User: My target is 10634_t:CDS:1 from Paraglomus, and my binder is an antibody Fv.

Target sequence: MSVQKTTPLLRSERDLCYNFRDLYFSCLEKAGIEDPTKVEEDKVLRKKAETFGCLKKNDQYKRACPSSWVKYFNKKVILEKQRQAILDQINAEKQAT

Starting design: VH: QVQLVQSGAEVKKPGSSVKVSCKASGGSIDVLVISWVRQAPGQGLEWMGWILHLLESTNYAQKFQGRVIITADESSNTAYMELNSLKSEDTAVYYCAKLVDDMSAPLSDDVDEDEDIWGQGTMVTVSS VL: DIVLTQTPLSLPVSLGDQASISCRSSQSVVDSNGETWLHWYLQKPGQSPKLLIYKVSNRYSGVPDRFSGSGSGTDFTLKISRVEAEDLGVYFCSQDNDGVSVTFGAGTKLELK

How does the design sit on the target?

Reply: The structures and binding effects described here are all computed, and none is measured. Numbering runs sequentially along each chain. HC and LC mark the antibody's heavy and light chains, and unmarked residues belong to the target.

The Fv covers a loop around P8 and L10 and the helical surfaces beside it. HC CDR-H2 lies against P8, S68, W69 and Y72. In CDR-H3, HC D102 forms salt bridges with R11 and R14, and the loop continues toward Y72 and K76. LC CDR-L3 follows the target from P8 to R14, while LC W37 rests against R11 and LC N33 hydrogen-bonds to D15.

User: What happens with HC E56G and LC V100E together?

Reply: This mutant ranks about level with the starting design, which remains the parent sequence. HC G56 gives up the contact with S68, and LC E100 loses valine's packing on P8 and L10. The pose shifts, loosening CDR-H2 from P8 and bringing CDR-H3 against Y18, which may compensate.

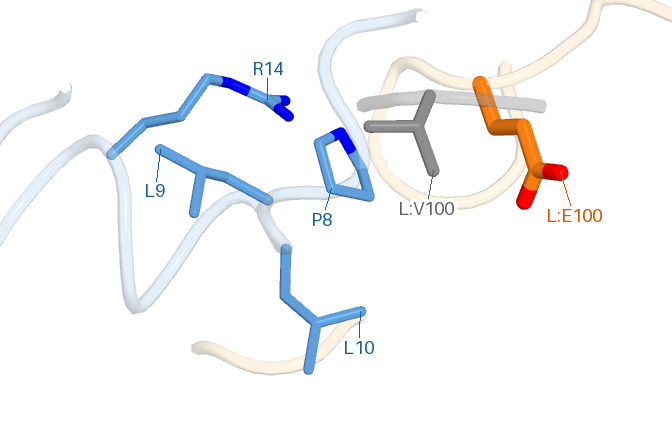
LC V100E near target P8, L9, L10 and R14, with the old side chain gray, the new one orange and target residues blue. The close-ups each come from a single predicted structure, whose polar contacts are dashed; the text counts only contacts that most of the models share.

User: And HC M103I?

Reply: The score is essentially unchanged, so methionine stays. It lies against R14 and W69, whereas the shorter, branched isoleucine reaches only R14. The W69 contact seems dispensable here.

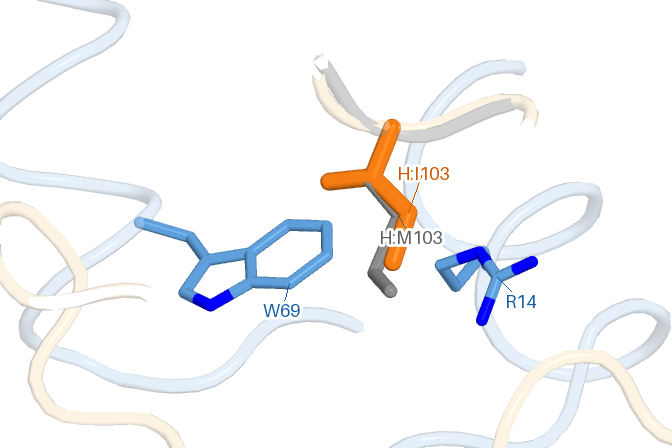
HC M103I beside target R14 and W69.

User: How does HC P106E fare?

Reply: It ranks higher and becomes the parent sequence. Proline offers only a backbone hydrogen bond to K76. Glutamate keeps that bond, packs against Y18 and forms a salt bridge with R21. Its length and negative charge probably suit this aromatic and basic patch, even though HC D102 now sits near the like-charged D15, and HC D109 near E80.

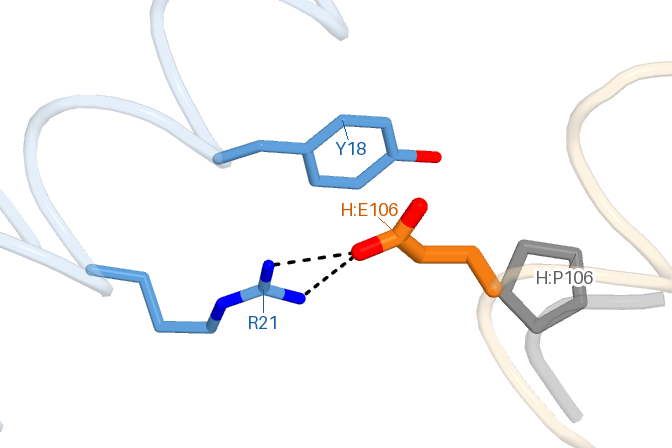
HC P106E with target Y18 and R21.

User: What about HC M103G with LC W37Y?

Reply: That mutant is far inferior by the score and is dropped. Glycine has no side chain to lay against R14 and W69. LC Y37 still touches R11, but HC D102 loses its salt bridges to both arginines. New bonds to R11 from HC D101 and LC D31 apparently cannot make up the difference. This pair alone cannot tell us which mutation costs more.

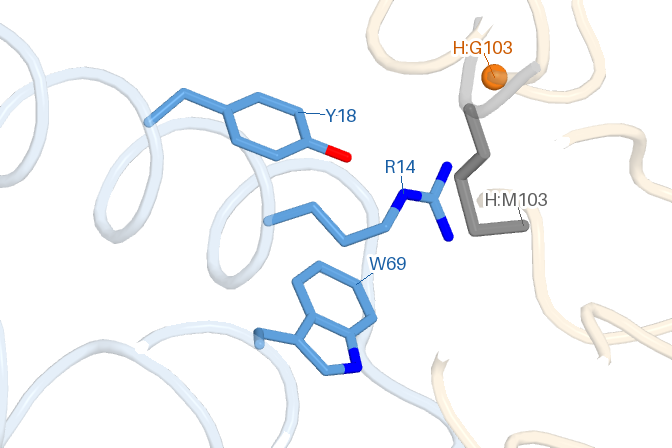
HC M103G near target R14, Y18 and W69.

User: What does LC G99A do?

Reply: It ranks lower, so glycine is kept. The glycine backbone in CDR-L3 hydrogen-bonds to R14, while alanine only grazes R11 and R14. The added methyl may crowd the site or disfavor the backbone shape that makes this bond.

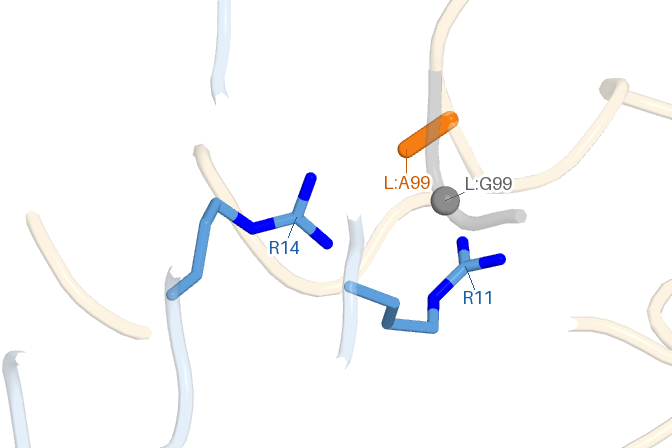
LC G99A beside target R11 and R14.

User: And LC W37Y by itself?

Reply: It is inferior by the score and is set aside. Either ring at this framework position packs on R11, yet with tyrosine HC D102 again loses both salt bridges. The larger tryptophan may hold R11 where the aspartate can reach it. The drop is smaller than with the pair, suggesting that HC M103G adds a cost of its own.

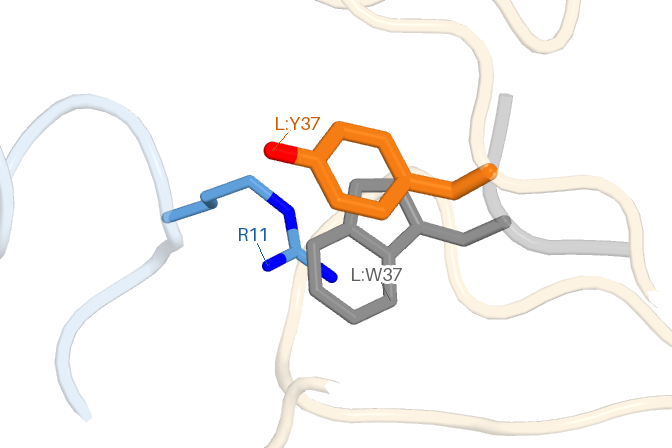
LC W37Y against target R11.

User: What comes of HC S108N?

Reply: The ranking holds steady, and the parent sequence stays. Serine and asparagine both merely brush K76, so the larger polar group finds no new partner.

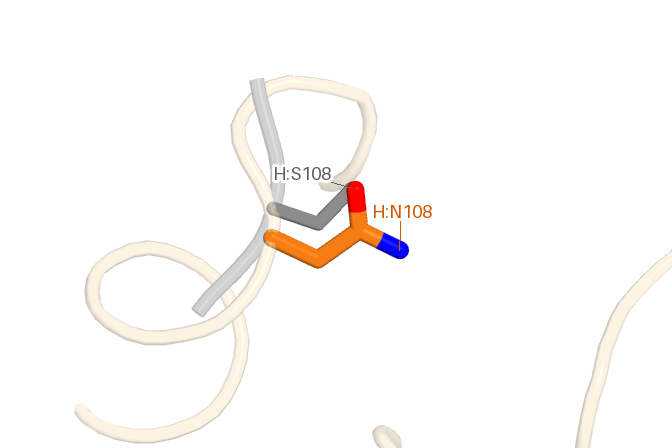
HC S108N, with no target residue near enough to draw.

User: How about LC N33L plus LC D98Y?

Reply: This mutant ranks far lower and is discarded. In the parent sequence, LC N33 hydrogen-bonds to D15, and LC D98 packs on L10 and pairs its backbone with that of R11. Leucine cannot make the side-chain bond, and a bulky tyrosine could disturb CDR-L3. However, the mutant's placement is too uncertain to read contacts from, and neither mutation can be singled out.

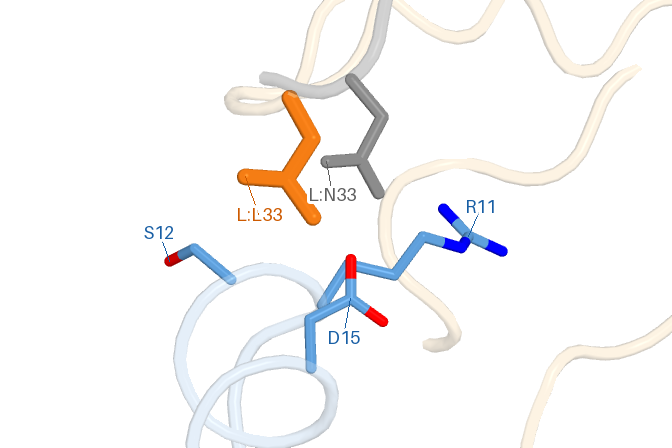
LC N33L with target R11, S12 and D15.

User: What about HC L54I with LC V100I?

Reply: The pair is superior by the score, and both join the parent sequence. HC I54 packs on Y72 as leucine does. LC I100 keeps valine's contacts with P8 and L10 and also reaches L9. Elsewhere, HC E56 settles against S68 and HC D109 moves away from E80. A snugger nonpolar fit is plausible, but the credit belongs to the pair.

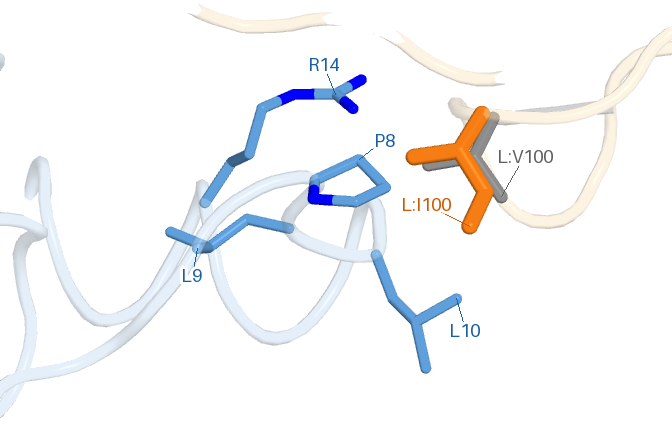
LC V100I among target P8, L9, L10 and R14.

User: How does HC L107W do?

Reply: It ranks lower, so leucine remains. Leucine now rests on F73, and tryptophan touches both Y72 and F73. However, HC L55 loses its hydrogen bond to S68 and its packing on Y72, and HC E56 leaves S68. The big ring seems to make its contacts at the expense of CDR-H2.

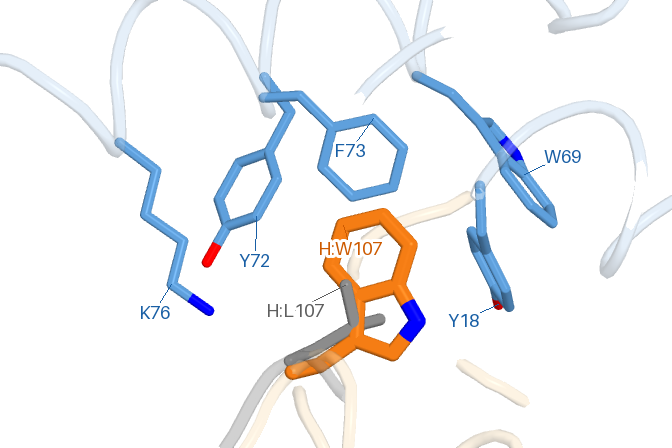
HC L107W near target Y18, W69, Y72, F73 and K76.

User: And LC D96Y?

Reply: This one is inferior by the score and is not kept. Aspartate forms a salt bridge with R11, whereas tyrosine makes no lasting target contact. LC N33 comes to lie against R11, but that probably cannot replace the charge pairing.

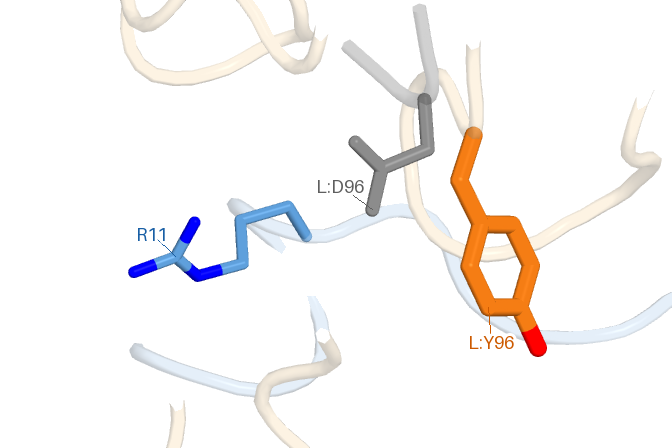
LC D96Y beside target R11.

User: What do HC M103G and LC W37Y do in the current parent sequence?

Reply: Again the mutant ranks far lower and is dropped. Methionine's contacts with R14 and W69 vanish, and although LC Y37 touches R11, HC D102 loses its packing and salt bridge there. The mutations adopted in between do not appear to cushion this site.

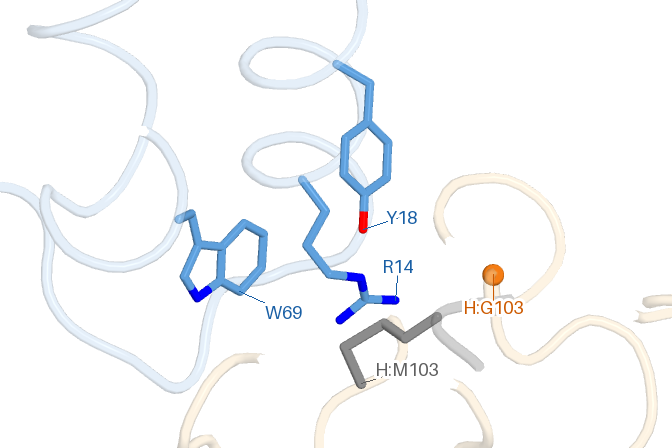
HC M103G in the updated parent sequence, near target R14, Y18 and W69.

User: What happens with HC T58R?

Reply: It comes out about even, leaving threonine in place. Threonine has no stable target contact, and arginine only skims P8, so the added charge seems to go unused.

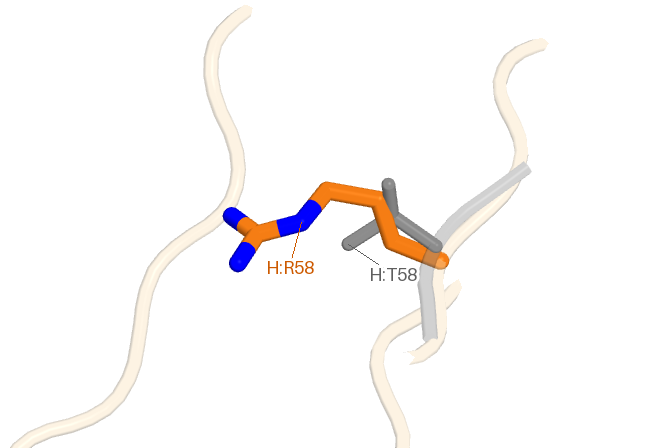
HC T58R, with no target residue within drawing range.

User: How does HC L107V fare?

Reply: It ranks higher and is carried forward. Where leucine rests on F73, valine packs on Y72 and makes a backbone hydrogen bond to it. HC D102 also no longer sits close to D15. Taken with the tryptophan result, this suggests that a compact side chain lets CDR-H3 settle against the helix without displacing its neighbors.

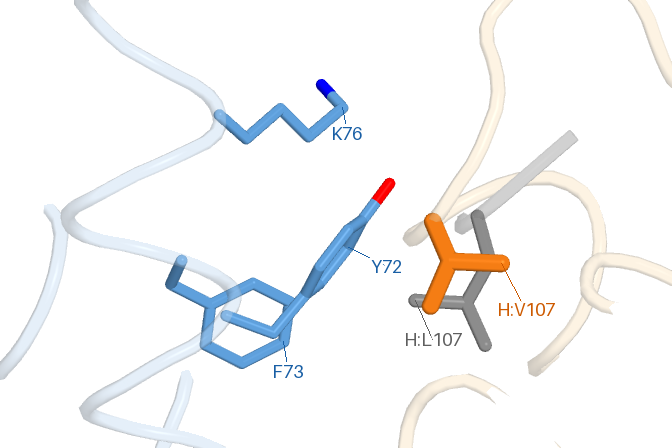
HC L107V with target Y72, F73 and K76.

User: And HC S108G?

Reply: There is no real change in rank, so serine stays. Glycine loses only a faint contact with K76. As with asparagine, the side chain here seems to matter little.

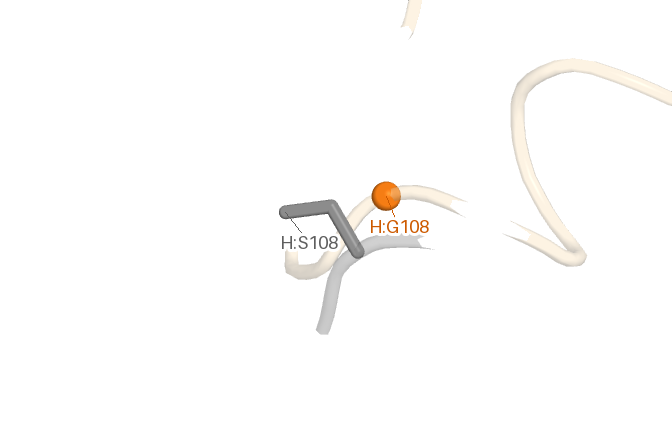
HC S108G, with no target residue close enough to show.

User: What about LC I100M?

Reply: The two are comparable by the score, and isoleucine is retained. In the current parent sequence it packs on P8 and L10. Methionine adds L9 to no benefit, so reaching L9 is apparently not enough by itself.

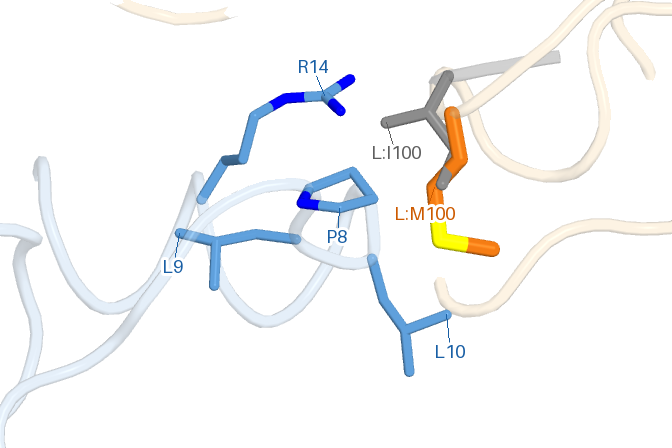
LC I100M among target P8, L9, L10 and R14.

User: What does HC T58Q do?

Reply: It ranks alongside the parent sequence, which stands. Threonine now lightly touches T7 and P8, and glutamine only T7. This fits a position at the rim of the interface.

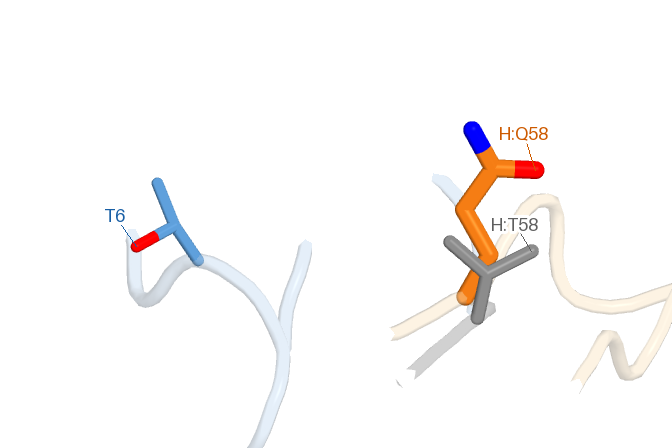
HC T58Q near target T6.

User: Which design is best overall?

Reply: The one carrying HC L54I, HC P106E, HC L107V and LC V100I. It ranks far higher than the starting design, and its interface is predicted with confidence.

Final design: VH: QVQLVQSGAEVKKPGSSVKVSCKASGGSIDVLVISWVRQAPGQGLEWMGWILHILESTNYAQKFQGRVIITADESSNTAYMELNSLKSEDTAVYYCAKLVDDMSAEVSDDVDEDEDIWGQGTMVTVSS VL: DIVLTQTPLSLPVSLGDQASISCRSSQSVVDSNGETWLHWYLQKPGQSPKLLIYKVSNRYSGVPDRFSGSGSGTDFTLKISRVEAEDLGVYFCSQDNDGISVTFGAGTKLELK

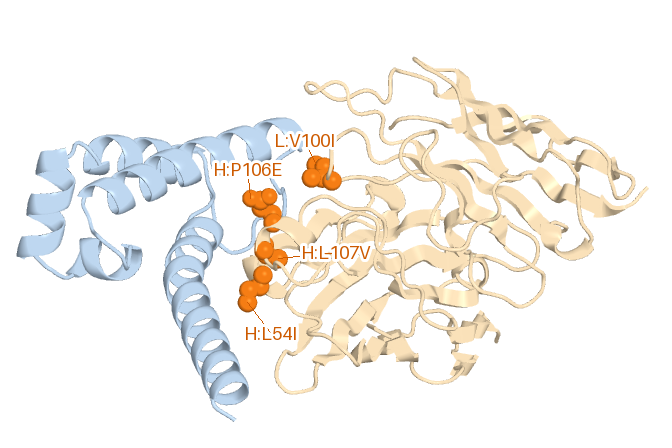
The final complex, with the target pale blue, the binder pale orange and the side chains that differ from the start as orange spheres.

User: So what does this target want from a binder?

Reply: The predictions favor acidic side chains facing its arginines: LC D96 at R11, HC D102 at R11 and R14, and HC E106 at R21, where it also lies against Y18. Around R11 and R14 they favor tryptophan at LC 37, glycine at LC 99 and a nonpolar side chain such as methionine or isoleucine at HC 103. LC N33 and LC D98 are best kept, though the evidence covers them only as a pair.

At Y72, the predicted preference is a compact valine at HC 107, with HC I54 and HC L55 packing alongside. Isoleucine or methionine at LC 100 suits P8 and L10, although that position looks forgiving, as do HC 58 and HC 108. The changes to avoid are those that add bulk at HC 107 or LC 99, or that break the salt bridges to R11 and R14.